The target was a lysozyme inhibitor LprI family protein from Acinetobacter baumannii.

Target sequence: MNECYKKEVQKSDKKIMQVYTNYKNTLSANEQKNLLEVQRSWISYKMKQCNFEVASYGTIAGQLHAQCMINMNNRRINELKYMQDCGLESSSNFCMNYRPA

Starting minibinder sequence: QKFPPGSEITDEEARELAEELPPDEREELRSIIESGNYQHLYEWLKYFAVDQGGDTNDAVLRRLAKAMTEAVLA

Modelled complex:
């Protein structure tokens, strides 16, 4: 029972890593380096945001933190997929300016 | 590619990777290590390993974590 949210986080982490790697592999070496820097900044943001959200909670903080991490991952997955699709479907990157909320 | 997928990294190889970190990555890693946020550290290391073309299995990540911590805090 207490293992459920840990397994959910592990599954979420595997999914975002696969999505990131798929996009990375479509990019040039310089763009891959830039994407890594962006992703590292996003990870730092995710950690600070989720720690902030659970700072006042007691016994359920672990579940809430896991839920925050999964939700943040799902949003980032959508952003990464959108960026990959934008690069494949457009000769210009105007679609980056219209990313979904 | 410093270590192929599925391979095990040695302690010495992990130390060499830690010693070769660019200054900005070293400072970011130091901040993570000093924060005590192990989830952040391991997530950071997964992306580091993927960038090196390597595996993200637990043995690789544990050896990287040990080597990076030793190198950064030395």
């Amino acid at each position: 029972m207490n293992e459920c949210y840990k397994k959910e986080v592990q599954k979420s982490d595997k999914k975002i890593m696969q999505v990131y790697t798929n996009y990375k592999n479509t990019l040039s070496a310089n763009e891959q380096k830039n994407l890594l820097e962006v992703q590292r900044s996003w990870i730092s943001y995710k950690m600070k945001q989720c720690n902030f959200e659970v700072a006042s909670y007691g016994t359920i903080a672990g579940q809430l933190h896991a839920q925050c991490m999964i939700n943040m991952n799902n949003r980032r997955i959508n952003e990464l997929k959108y960026m990959q699709d934008c690069g494949l479907e457009s000769s210009s990157n105007f679609c980056m300016n219209y990313r979904p909320a | 590619q410093k270590f192929p997928p599925g391979s095990e990294i040695t302690d010495e190889e992990a130390r060499e990777l830690a010693e070769e970190l660019p200054p900005d990555e070293r400072e970011e890693l130091r901040s993570i290590i000093e924060s005590g946020n192990y989830q952040h550290l391991y997530e950071w290391l997964k992306y580091f390993a993927v960038d090196q073309g390597g595996d993200t299995n637990d043995a690789v990540l544990r050896r990287l974590a040990k080597a990076m911590t030793e190198a950064v805090l030395a």

All structures and changes in binding described here were computed, and none was checked by experiment.

## Mutant 1

Binder Glu28 to Asp with Tyr47 to Met was predicted to destabilize the complex severely relative to the parent, the best design so far. On binder helix 3, Tyr47 had rested against target Met17, Tyr20, Gln39 and Ile43 and hydrogen-bonded to that glutamine. Glu28, on helix 2, had only grazed target Arg40. The mutant could not be placed reliably, and neither mutation could be blamed alone.

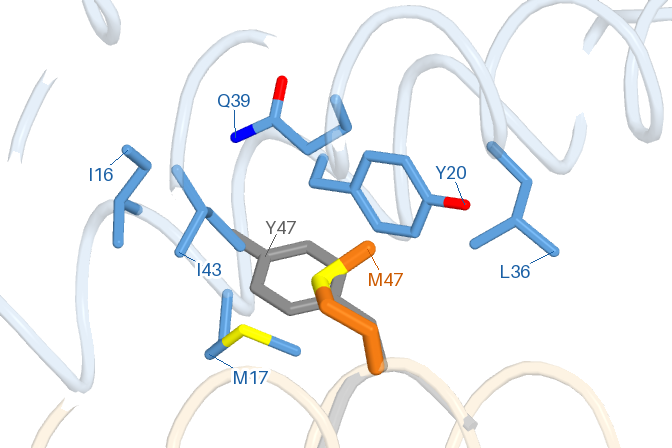
Binder Tyr47 (gray) to Met (orange), with target residues including Met17, Tyr20, Gln39 and Ile43 in blue. Only one of the repeated predictions is pictured each time, with dashes for its possible hydrogen bonds; the discussion ignores those that don't recur across predictions.

## Mutant 2

Glu43 to Leu with Tyr47 to Gln was expected to hurt badly. Binder Glu43, on helix 3, had lain against target Ile43 and Met47 and formed a salt bridge with target Lys46, though it sat near the like charge of target Asp13. Two well-connected side chains changed together, and no dependable binding arrangement emerged.

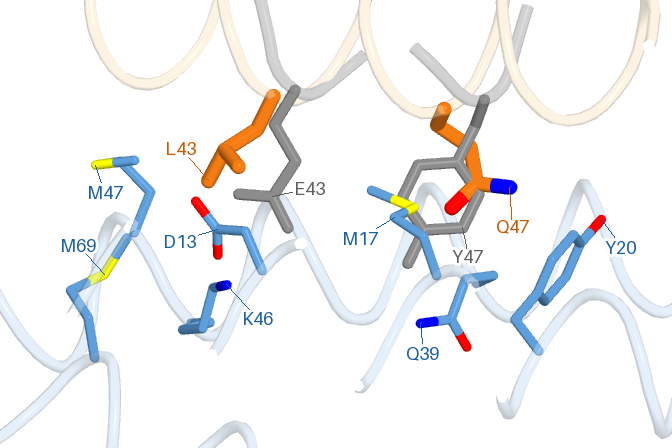
Tyr47 to Gln and Glu43 to Leu, with target Asp13, Met17, Tyr20 and Lys46.

## Mutant 3

Combining Glu43 to Trp, Tyr47 to Ala and Val50 to Arg was computed to be highly unfavorable. The binder's placement was uncertain. Alanine may have left a gap, tryptophan may have crowded its neighbors, and arginine put a charge where valine had touched the nonpolar target Met17.

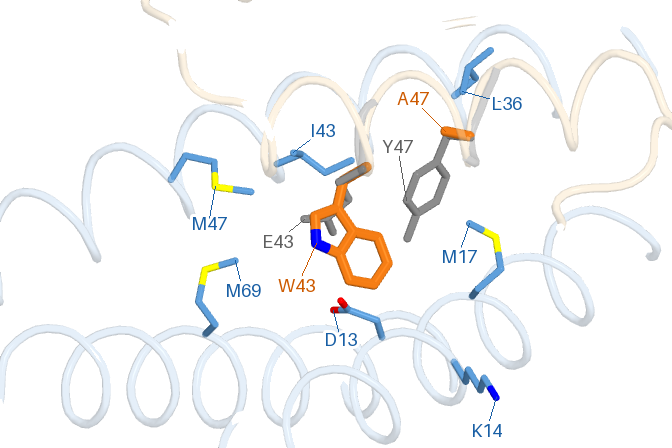
Glu43 to Trp and Tyr47 to Ala, overlaid on the parent's pose, with target Asp13, Met17 and Ile43.

## Mutant 4

Glu28 to Arg, Gln39 to Met and Tyr47 to Asn together were predicted to be very damaging. Binder Gln39 had only brushed target Met47 and His65. No trustworthy complex resulted, but repulsion from target Arg40 and lost packing at binder position 47 were plausible causes.

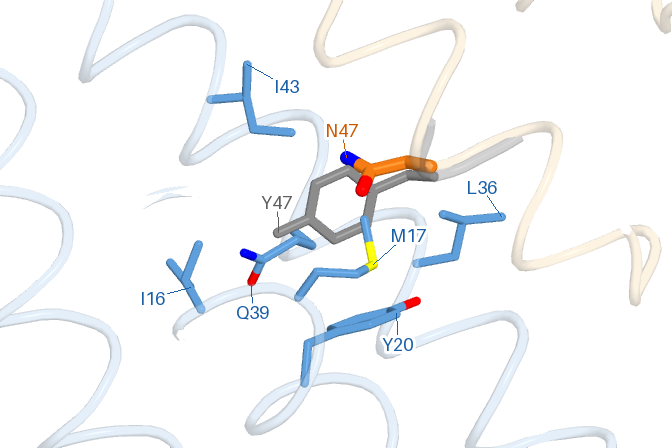
Tyr47 to Asn, overlaid on the parent's pose, with target Met17, Tyr20 and Gln39.

## Mutant 5

Glu28 to Ile, Glu43 to Lys and Asp51 to Glu were predicted to destabilize the complex greatly. Binder Asp51 had leaned on target Leu36, and the new contacts could not be established. Reversing the charge opposite target Lys46 may have turned attraction into repulsion.

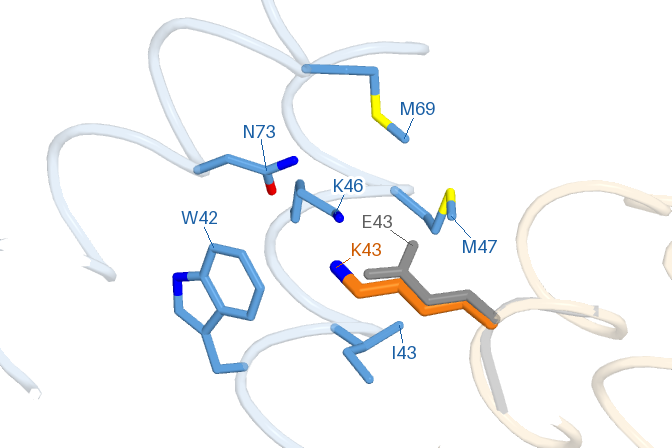
Glu43 to Lys, overlaid on the parent's pose, with target Ile43, Lys46 and Met47.

## Mutant 6

Gly6 to Asn was predicted to be tolerated, without gain, so the parent stayed. This binder loop position made no lasting contact with the target as either residue.

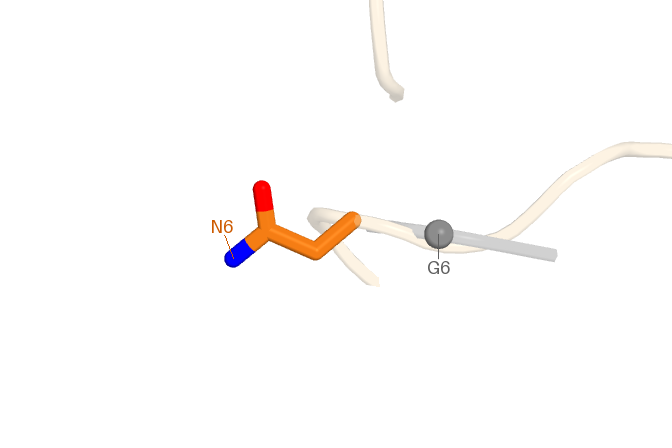
Gly6 to Asn, with no target residue near enough to draw.

## Mutant 7

Shortening two acids, Glu28 to Asp and Glu43 to Asp, was computed to be unfavorable. Binder Asp28 still grazed target Arg40, and Asp43 kept the packing and the salt bridge to target Lys46. Binder Lys46 even gained a salt bridge to target Asp13, so the contacts did not explain the decline.

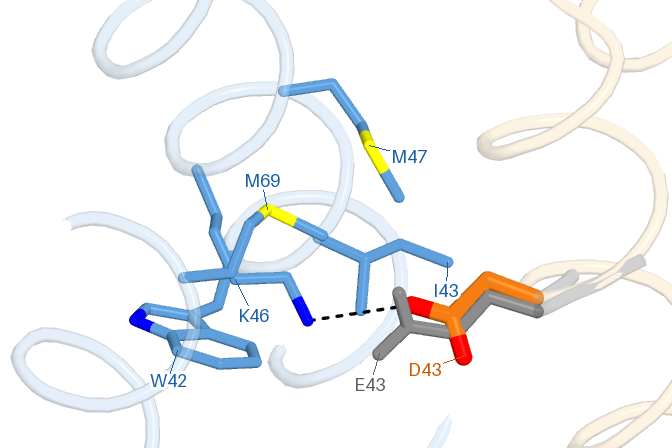
Glu43 to Asp, with target Ile43, Lys46 and Met47.

## Mutant 8

Gly6 to Asp was expected to make little difference and was not kept. Like asparagine, aspartate found no steady partner on the target from this loop.

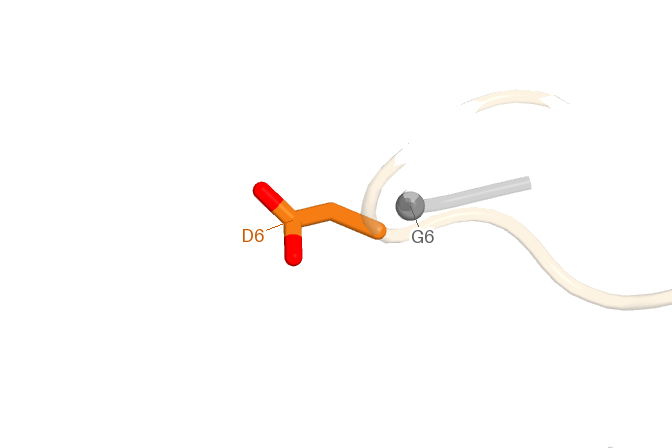
Gly6 to Asp, with no target residue in drawing range.

## Mutant 9

Glu25 to Trp with Gln39 to Ile was computed to be about neutral, leaving the parent in place. On binder helix 2, Trp25 traded a salt bridge with target Arg40 for packing against Arg40 and Leu36, while binder Ile39 settled against target Met47. Binder Glu28 now paired with Arg40, which may have compensated for the missing acid.

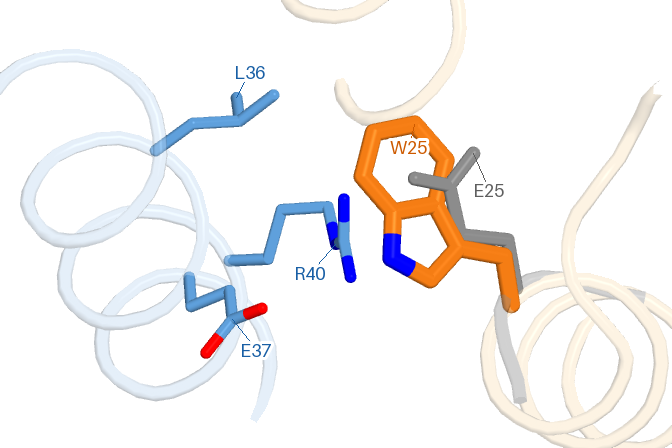
Glu25 to Trp, with target Leu36, Glu37 and Arg40.

## Mutant 10

On its own, Tyr47 to Glu was predicted to be severely damaging. No reliable placement was found. Burying a carboxylate near target Met17, Tyr20 and Ile43 would strip away its water without supplying a countercharge, a likely reason for the loss.

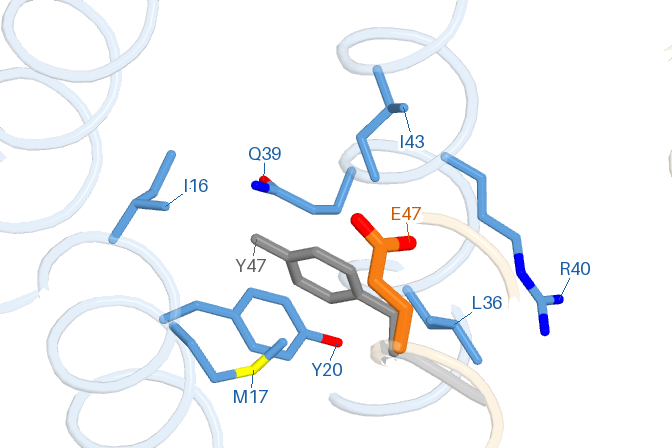
Tyr47 to Glu, overlaid on the parent's pose, with target Met17, Tyr20, Leu36 and Ile43.

## Mutant 11

Glu28 to Gln was expected to hurt. Both side chains made only glancing contact with target Arg40. Because glutamine has nearly the same shape but no charge, the result suggested an electrostatic attraction, which can act without close packing.

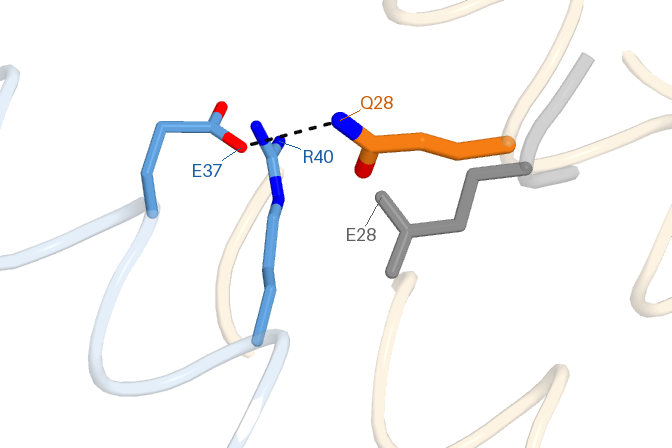
Glu28 to Gln, with target Glu37 and Arg40.

## Mutant 12

Phe48 to Arg with Val50 to Leu was computed to be strongly unfavorable. Binder Phe48 had skimmed target Arg40, and Val50 had touched target Met17. With no credible model of the new complex, charge repulsion and crowding remained guesses.

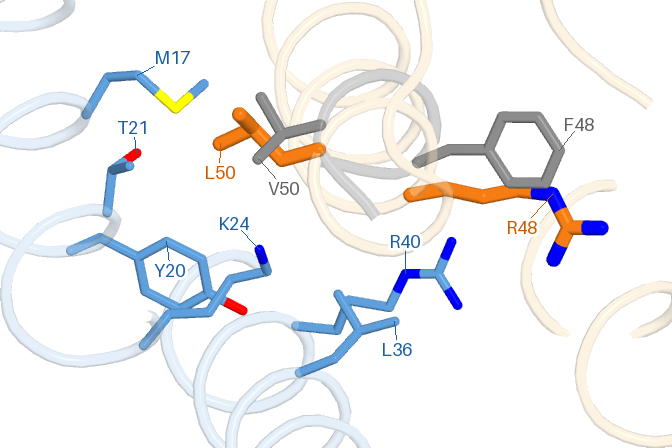
Val50 to Leu and Phe48 to Arg, with target Met17, Leu36 and Arg40.

## Mutant 13

Tyr47 to Leu was predicted to stabilize the complex, and this mutant became the parent. Leucine gave up the hydrogen bond but kept tyrosine's packing partners and added target Leu36 and Arg40. Elsewhere, binder Gln39 gained a hydrogen bond to target Asp13, and binder Lys46 met target Met17.

Nonpolar fit apparently mattered more than the hydroxyl group. Methionine, also nonpolar, had fared poorly in mutant 1, which could reflect its flexible, unbranched shape or the accompanying mutation.

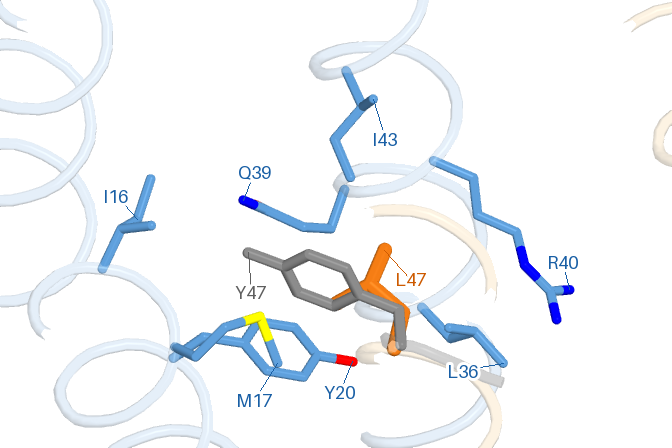
Tyr47 to Leu, with target Met17, Tyr20, Leu36, Gln39, Arg40 and Ile43.

## Mutant 14

Against the new parent, Arg26 to Gln, His40 to Tyr and Trp44 to Tyr were expected to hurt greatly. Binder His40 had nestled against target Ile43, Ser44 and Met47, and binder Trp44 against target Arg40, while Arg26 had no persistent target contact. The mutant lacked a convincing bound position, perhaps because the replacement rings fitted poorly.

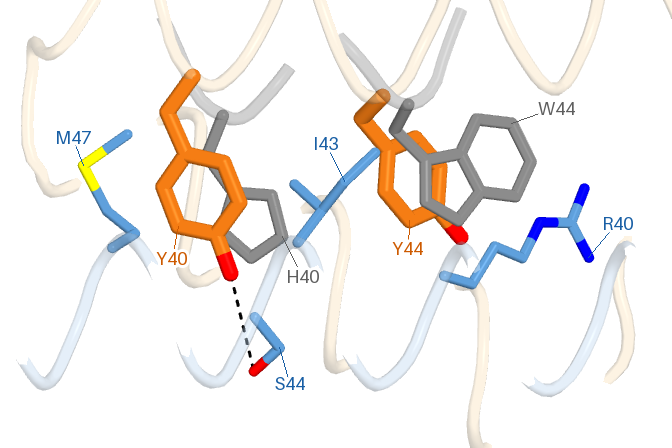
His40 to Tyr and Trp44 to Tyr, with target Arg40, Ile43, Ser44 and Met47.

## Mutant 15

Glu43 to Thr with Val50 to Ser was predicted to destabilize the complex sharply. In this parent, Val50 had touched target Met17, Thr21 and Lys24. Two small polar residues may have offered too little packing surface, although the mutant's placement was too uncertain to tell.

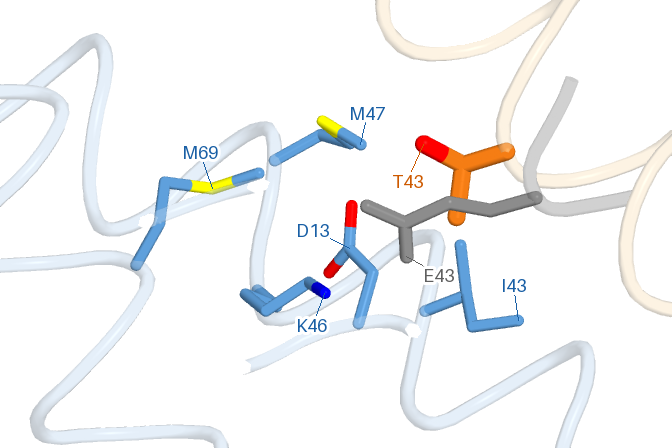
Glu43 to Thr, with target Asp13, Ile43, Lys46 and Met47.

## Mutant 16

Glu43 to Leu alone was computed to be very unfavorable. Leucine lay against target Asp13 and Ile43 but gave up the contact with target Met47 and the salt bridge to target Lys46. Binder Gln39 also lost its hydrogen bond to Asp13. In this parent, those losses seemed to outweigh any relief of charge repulsion.

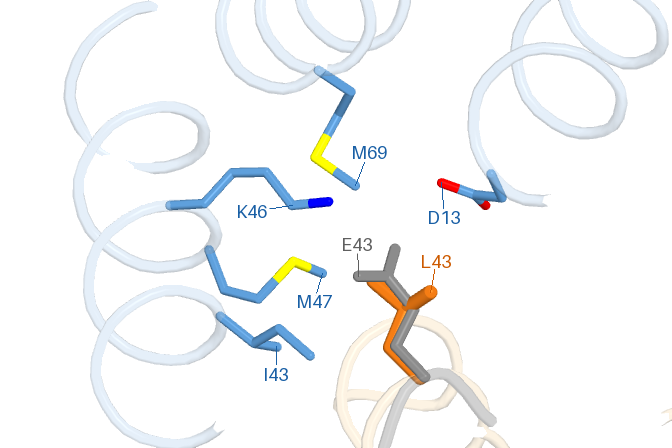
Glu43 to Leu, with target Asp13, Ile43, Lys46 and Met47.

## Mutant 17

Binder Lys46 to Leu with Gly54 to Leu was predicted to be advantageous, and both were carried forward. Leu46 kept the contact with target Met17 and added Asp13. Binder Tyr42 and Glu43 also closed against Asp13, and binder Gln39 reached target Met69, while Val50 lost target Lys24. Leu54, in a loop, had no steady target contact, making position 46 the likelier contributor, but neither mutation was tested alone.

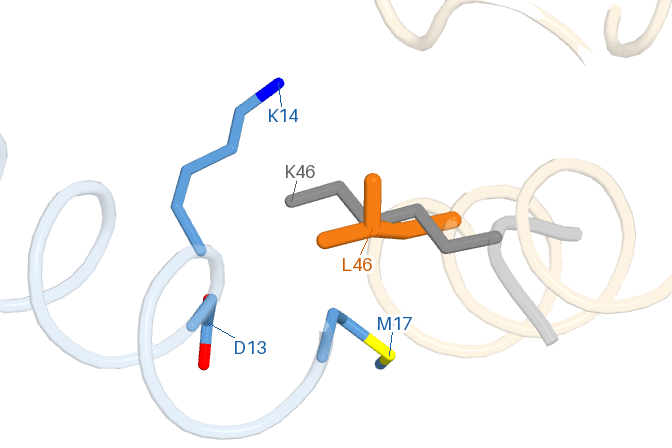
Binder Lys46 to Leu, with target Asp13, Lys14 and Met17.

## Mutant 18

Together, Glu25 to Met, Asn37 to Asp and Glu43 to Leu were expected to help, and all were kept. Met25 still lay against target Arg40 but lost the salt bridge, while binder Asp24 and Glu28 each gained one to that arginine. In a binder loop, Asp37 hydrogen-bonded to target Asn51, which Asn37 had only brushed.

Leu43 again touched target Asp13 and Ile43 at the cost of the bridge to target Lys46, and binder Gln39 lost its contacts with target Asp13, Met47 and Met69. The contrast with mutant 16 suggested that the companion mutations, or the newly acquired Leu46 one helical turn away, offset this cost. Leu43 itself was not shown to be beneficial.

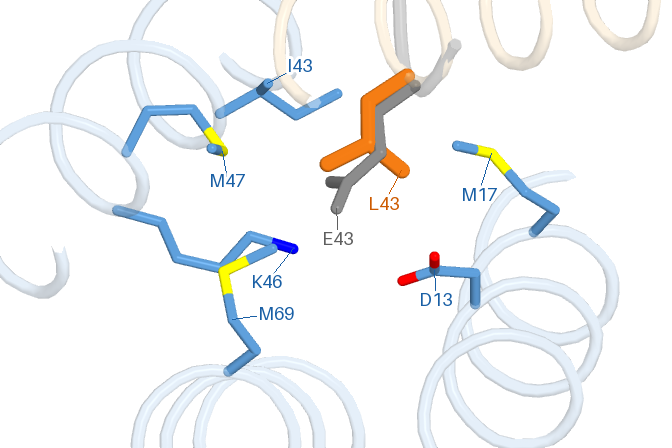
Glu43 to Leu, with target Asp13, Met17, Ile43 and Lys46.

## The final design

Mutant 18 was the best design overall, with a confidently modelled interface, and was computed to be far more favorable than the start. It carried Glu25 to Met, Asn37 to Asp, Glu43 to Leu, Lys46 to Leu, Tyr47 to Leu and Gly54 to Leu.

Final sequence: QKFPPGSEITDEEARELAEELPPDMREELRSIIESGDYQHLYLWLLLFAVDQGLDTNDAVLRRLAKAMTEAVLA

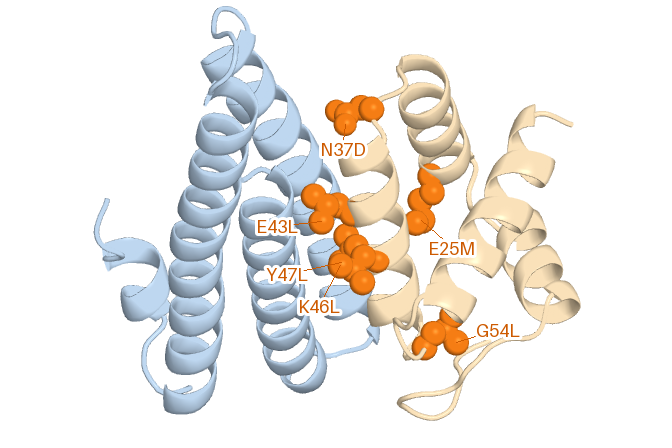
The final complex, with the target pale blue, the binder pale orange and the mutated side chains as orange spheres.

The predictions favored a largely nonpolar face on binder helix 3, centered on Leu47 against target Met17, Tyr20, Leu36, Gln39, Arg40 and Ile43. Binder Leu46 and Val50 covered target Met17, and binder His40 lay against target Ser44 and Met47. Polar contacts flanked this face: binder Asp51 bonded to target Tyr20 and Lys24, and binder Asp37 to target Asn51. On helix 2, the predictions favored acids near target Arg40, particularly Glu28, while position 25 could be nonpolar when neighboring acids supplied the salt bridge.

They most clearly disfavored an acid at binder position 47 and neutralizing Glu28. Small or polar residues at 47, and replacements of His40, Trp44, Phe48 or Val50, also fared badly, though they were tried only in combinations. Position 43 depended on context: the predictions favored glutamate facing target Lys46, and accepted leucine only alongside other changes.